# Shaping a minibinder against a type III secretion chaperone

The target was a type III secretion system chaperone from the Vibrio harveyi group: MSHEKIKSLVIQLPNLMDVEYIDQARSNDIWSIVNNSDNEITIQYLQQKNEILVSINNDVQFDALSLDNCQLLLQFNFIYKDTGGAHFSISPEDNSVHLQLGFTADLSLVELVKIIDSLTDLKYNWSRLLVENNEPLNKEETKLPGSIILC

The starting design was a 67-residue minibinder: SERERSRRRYLFMGFLMAALAFGREELLDRLVERYGDDPEVLEDVLRFARENPEYAPKLRRMARQFR

Predicted starting complex, target first:
């Protein structure tokens, strides 16, 4: 219900998932969580809406994205946002790319862990896709049903 | 164009990964409806199933619905 509930959930995360450390940002309503695989997760309590925003750093700077990758991310946002899922954003603080999901603050610890796990899985798979989208097709020719060989 | 086909396949994979990661199985049916006649997408589904055993039963079921 309150920020104290969310703080309590965050403190309990190590009981159900891998956590290397948890740090509370200078704002009382923001927590940073780093797991043993160096994934950086941020949870922000949005007091006015009684919601949380869970974010995972994709370890990619916006300036490193091609135009094709930017279009892909925006197209993903359009449809997935319409279904209420995660979306890509750019941090105004350092221009890093994040996957974010908003959720009700009336959640359980298990639900919070599931959100974090789902975002982590999605980040990992999307990072692979972004690399593949930047490469010439000749290295990925086995993904194409035997139509054109470019190497 | 080849770029448009490649973008289409990557966009499909993005939606598939999201539907699986968040448990949105109704979206799998929509994906079959939109992409189910594309043999390149079918190959992508089968490759993803081999790489991700936790999702393989769902993905193999999805693949059987392709034309």
């Amino acid at each position: 219900m309150s920020h104290e509930k969310i703080k309590s959930l965050v403190i309990q995360l190590p009981n159900l998932m891998d956590v290397e450390y948890i740090d509370q940002a200078r704002s009382n309503d923001i927590w940073s969580i780093v797991n043993n695989s160096d994934n950086e997760i941020t949870i922000q309590y949005l007091q006015q809406k009684n919601e949380i925003l869970v974010s995972i750093n994709n370890d990619v700077q916006f300036d490193a994205l091609s135009l094709d990758n930017c279009q892909l991310l925006l197209q993903f946002n359009f449809i997935y946002k319409d279904t209420g899922g995660a979306h890509f954003s750019i941090s105004p603080e350092d221009n890093s790319v994040h996957l974010q999901l908003g959720f009700t603050a009336d959640l359980s610890l298990v639900e919070l862990v599931k959100i974090i796990d789902s975002l982590t899985d999605l980040k990992y798979n999307w990072s692979r896709l972004l690399v593949e989208n930047n490469e010439p097709l000749n290295k990925e020719e086995t993904k194409l049903p035997g139509s054109i060989i470019l190497c | 164009s080849e770029r448009e086909r490649s973008r289409r396949r990557y966009l499909f994979m993005g939606f598939l990964m999201a539907a699986l990661a968040f448990g949105r199985e109704e979206l799998l049916d929509r994906l079959v409806e939109r992409y189910g006649d594309d043999p390149e997408v079918l190959e992508d589904v089968l490759r993803f199933a081999r790489e991700n055993p936790e999702y393989a039963p769902k993905l193999r079921r999805m693949a059987r619905q392709f034309r």

The site was largely helical, with hydrophobic target residues such as Leu72, Phe76, Leu122 and Trp126 alongside the acidic Asp68 and Asp82. The binder met it mainly through helix 1.

All structures and changes in binding described here were computed, not measured. Each step made one mutation in the best design so far, and only improvements were carried forward.

## The margins of the interface

F48Y added a hydroxyl to the binder's Phe48, which had no stable target contact from helix 3. Predicted affinity stood about level with that of the starting design. The variant could not be placed reliably, but a position so little engaged probably mattered little.

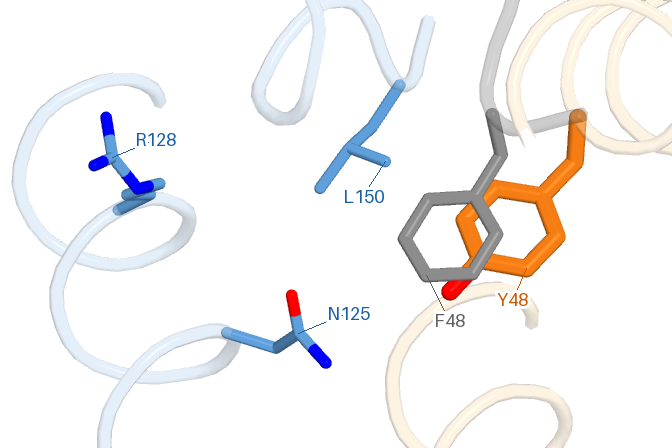
F48Y, with the old side chain gray, the new one orange, and target Asn125, Arg128 and Leu150 blue. Only one of the repeated predictions is pictured each time, with dashes for its possible hydrogen bonds; the text follows the consensus of the predictions, so the two can differ.

R7I replaced Arg7 of helix 1, which formed a salt bridge with target Asp68. The prediction: a worse binder. The new contacts were uncertain; perhaps the β-branched isoleucine gave up the charge pair without compensating packing.

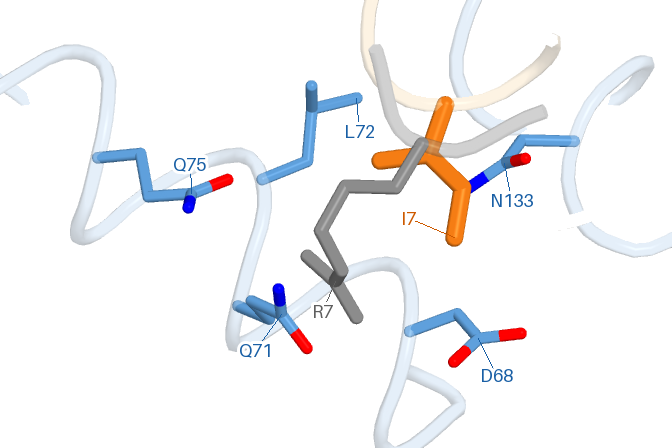
R7I with target Asp68, Gln71 and Leu72.

L27S changed a helix 2 leucine that grazed target Thr83. In summary, it was a predicted improvement, and it was kept. Ser27 only brushed target Lys81 and Asp82, but binder Arg30 gained a salt bridge with that aspartate. The smaller side chain may have let its neighbors settle against the target.

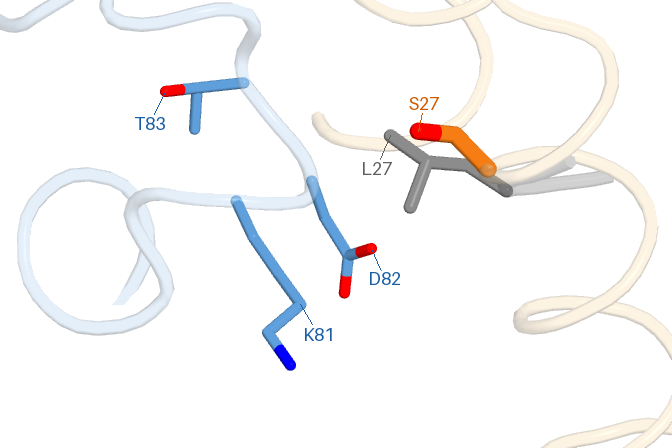
L27S with target Lys81, Asp82 and Thr83.

## Helix 1 around target Leu122 and Trp126

G14I put a branched side chain on binder Gly14, which lay lightly against target Phe76, Trp126 and Leu129. The change hurt predicted binding. No dependable model of the complex emerged, but there was probably too little room for isoleucine.

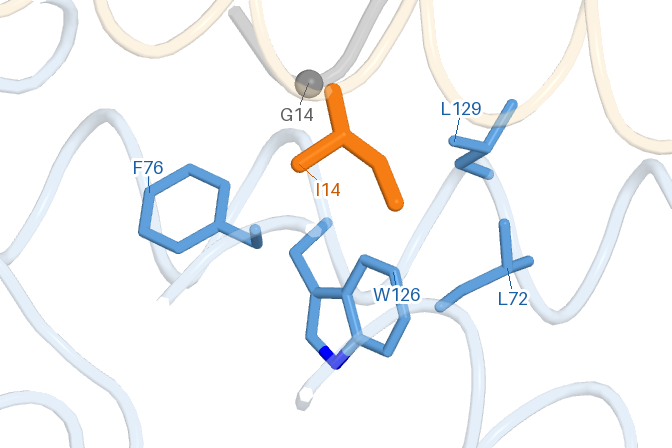
G14I with target Phe76, Trp126 and Leu129.

M17K replaced a binder methionine resting on target Asn125, Trp126 and Leu129. The modelled interaction suffered. Lysine's placement was unresolved, though its charge plausibly suited this largely nonpolar patch poorly.

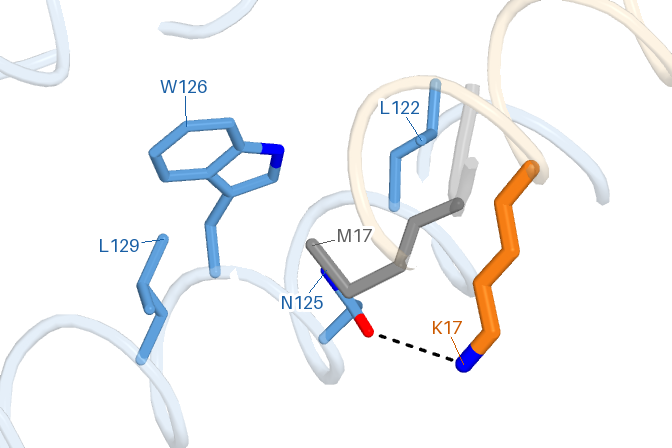
M17K with target Asn125, Trp126 and Leu129.

A18H enlarged binder Ala18, which touched target Phe76, Thr83 and Leu122. Predicted affinity stood far above that of the best design so far, and the mutation was retained. His18 kept those contacts, reached target Leu99 and Trp126, and hydrogen-bonded to Trp126 and the Thr83 backbone. Its ring apparently filled spare space while finding partners for its polar nitrogens.

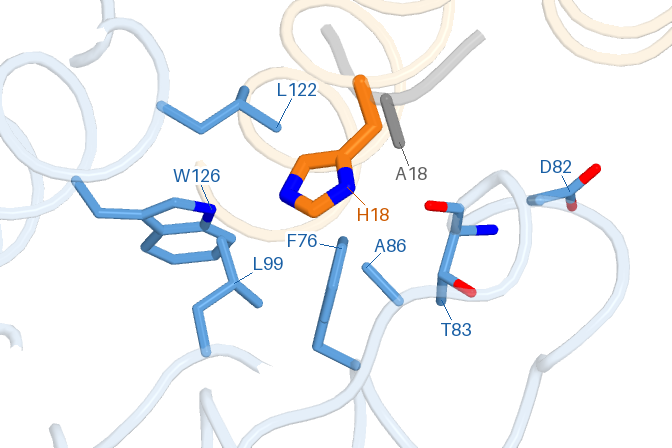
A18H with target Phe76, Thr83, Leu99, Leu122 and Trp126.

F22H exchanged the ring of binder Phe22, which nestled among target Gly84, Ala86, Leu101, Ser118 and Leu122. The computed result: a far worse binder. No trustworthy arrangement was found, but this pocket likely needed a larger, more hydrophobic ring than histidine's.

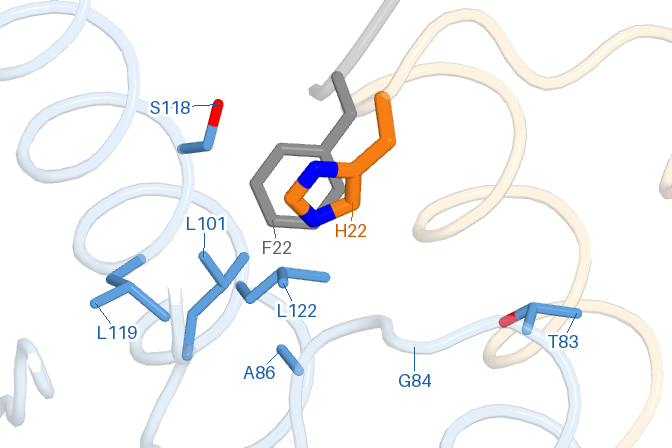
F22H with target Ala86, Leu101, Ser118 and Leu122.

## The N-terminal turns of helix 1

Y10R replaced binder Tyr10, which contacted target Leu72, Leu129, Glu132, Asn133 and Pro145 and hydrogen-bonded to the Glu132 backbone. Overall, the change was predicted to be about neutral, so tyrosine stayed. Arg10 retained some packing, paired with target Asp68 and hydrogen-bonded to target Asn69. However, the binder shifted and its Ala21 lost a backbone hydrogen bond to target Ser118, so gains and losses may have cancelled.

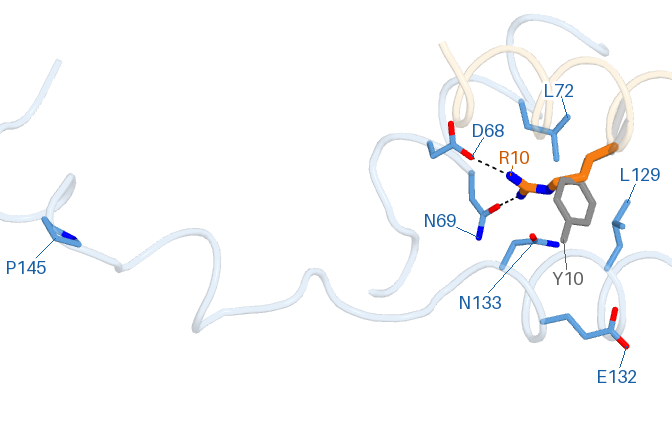
Y10R with target Asp68, Asn69, Leu72 and Leu129.

R7M altered binder Arg7, which by then touched target Leu72 and hydrogen-bonded to target Gln71 besides pairing with Asp68. The change helped predicted binding and was adopted. Met7 lay against target Asp68 and Leu72, while binder Arg3 took over the hydrogen bond. A flexible, unbranched nonpolar chain probably fitted where isoleucine had not.

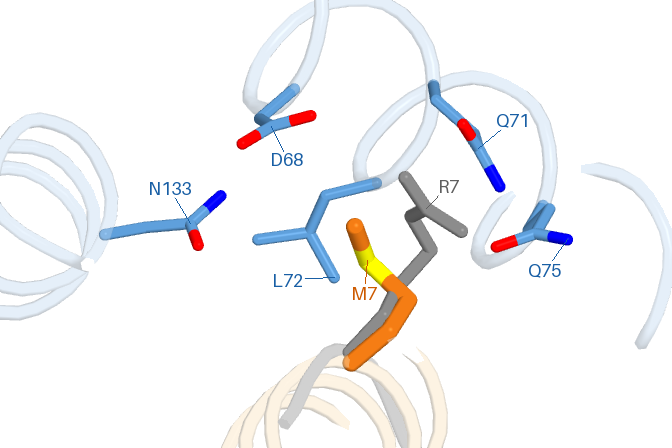
R7M with target Asp68, Gln71 and Leu72.

S6R lengthened binder Ser6, which had no lasting contact with the target. The modelled interaction was essentially unaffected, and serine remained. Arg6 formed a salt bridge with target Asp68 and hydrogen bonds with target Asn133 and Glu135, but binder Phe48 and Tyr55 lost contacts. Those losses, or competition from water, may have offset the new bonds.

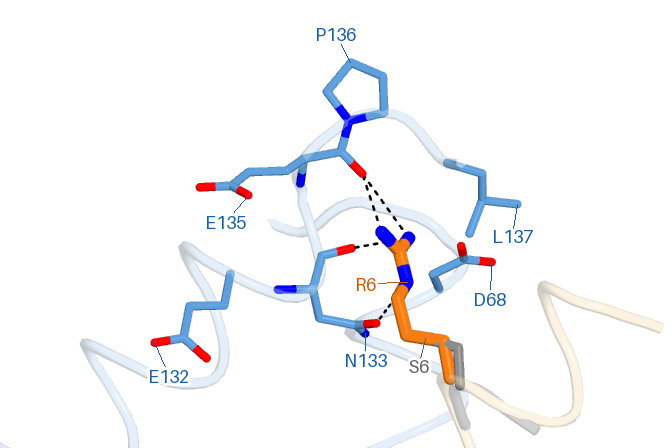
S6R with target Asp68, Asn133, Glu135 and Leu137.

M7N put a short amide in place of the binder methionine lying on target Asp68 and Leu72. Predicted affinity fell below that of the best design so far. Asn7 hydrogen-bonded to target Gln75, apparently a poor exchange for methionine's packing.

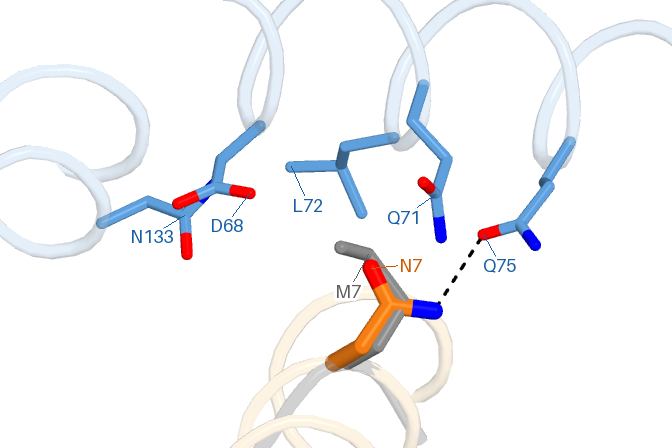
M7N with target Asp68, Leu72 and Gln75.

## Helix 1 from target Phe76 to Leu101

F15A removed the ring of binder Phe15, which pressed against target Phe76, Ile79 and Asp82. The prediction: a better binder, which was carried forward. Ala15 made only light contact, but the binder shifted. Its Leu11 reached target Ile79 and its Ser27 hydrogen-bonded to the target Asp82 backbone, although its His18 and Arg24 lost bonds to the target backbone. Removing bulk seemingly allowed better seating overall.

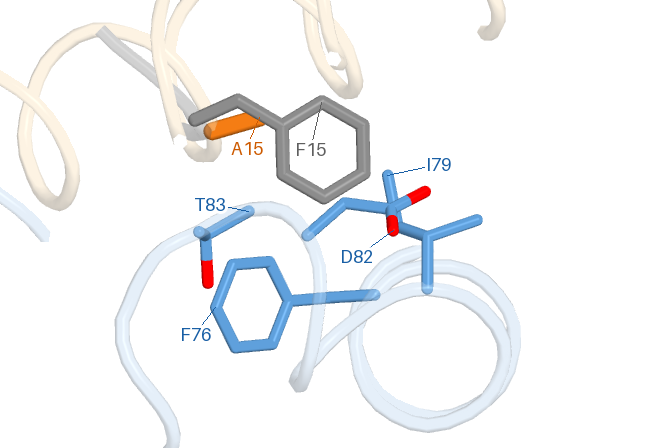
F15A with target Phe76, Ile79, Asp82 and Thr83.

A15H placed a ring on binder Ala15, which skimmed target Phe76, Ile79 and Thr83. The step amounted to a large predicted setback. His15 touched the same residues as phenylalanine had and hydrogen-bonded to the target Phe76 backbone, but the contacts just gained by binder Leu11 and Ser27 disappeared. Bulk here likely undid the new seating.

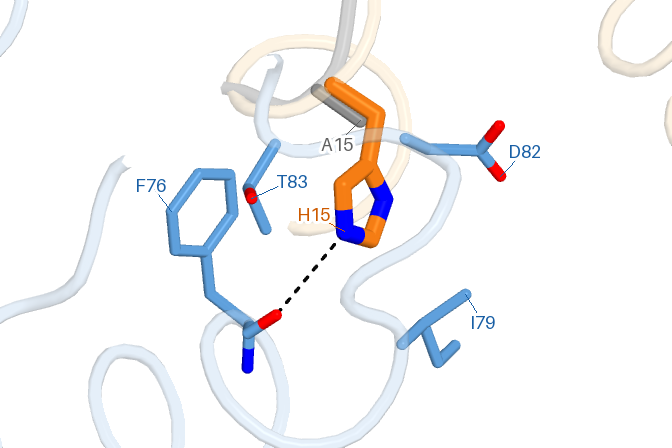
A15H with target Phe76, Ile79, Asp82 and Thr83.

F22T shortened binder Phe22, still lodged among target Ala86, Leu101, Leu122 and their neighbors. The change greatly hurt predicted binding. The binder moved and Thr22 made no consistent contact, presumably leaving the pocket empty.

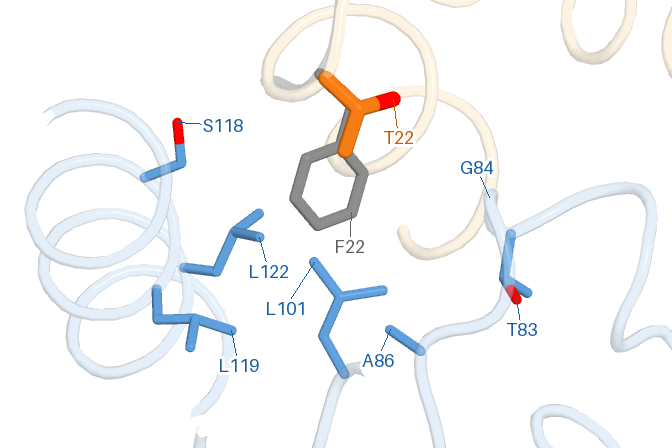
F22T with target Ala86, Leu101, Ser118 and Leu122.

G14D introduced an acid at binder Gly14, close to target Phe76, Trp126 and Leu129. The computed interaction suffered severely. The complex could not be modelled with confidence, but aspartate probably added a buried charge to the crowding suspected for isoleucine.

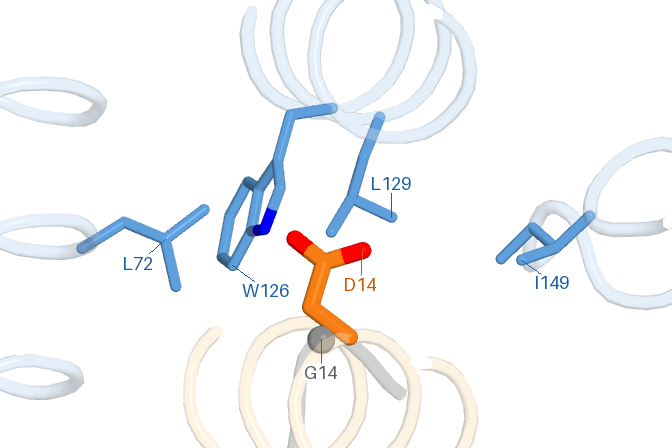
G14D laid onto the earlier design's pose, with target Leu72, Trp126, Leu129 and Ile149.

A15S added a hydroxyl to binder Ala15, beside target Phe76, Ile79 and Thr83. Predicted affinity stood far below that of the best design so far. Ser15 still touched the target only lightly, while the binder shifted and its Arg34 left target Ile79. A hydroxyl may be unwelcome by these nonpolar residues, but the contacts did not explain so large a drop.

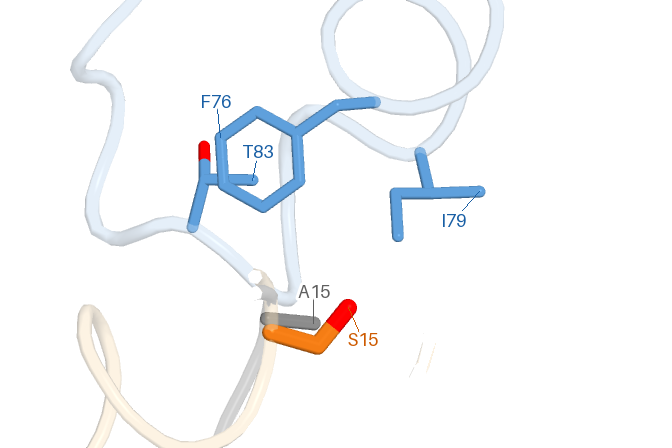
A15S with target Phe76, Ile79 and Thr83.

## The whole interface

The best design combined R7M, F15A, A18H and L27S and was predicted to bind far better than the start: SERERSMRRYLFMGALMHALAFGREESLDRLVERYGDDPEVLEDVLRFARENPEYAPKLRRMARQFR

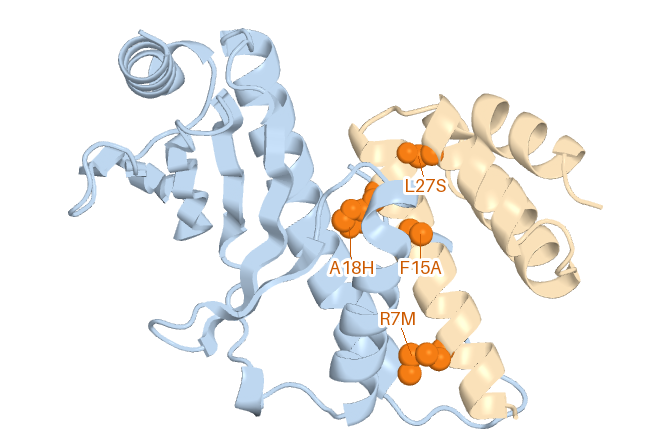
The final complex, with the target pale blue, the binder pale orange, and the side chains changed by R7M, F15A, A18H and L27S as orange spheres.

The predictions favored a binder anchored through helix 1, with histidine at 18 to pack and hydrogen-bond against target Trp126, and a large hydrophobic ring at 22 against target Leu101 and Leu122. Flexible, nonpolar methionines suited binder positions 7 and 17, with further packing from its Tyr10, Leu11 and Ala21. On helix 2, a small serine was preferred at 27, joining binder Arg30 and Arg34 around target Asp82.

The predictions also favored keeping the middle of helix 1 low in profile, with glycine at 14 and alanine at 15. They argued against bulk or charge at 14, rings or a hydroxyl at 15, lysine at 17, smaller polar residues at 22, and isoleucine or asparagine at 7.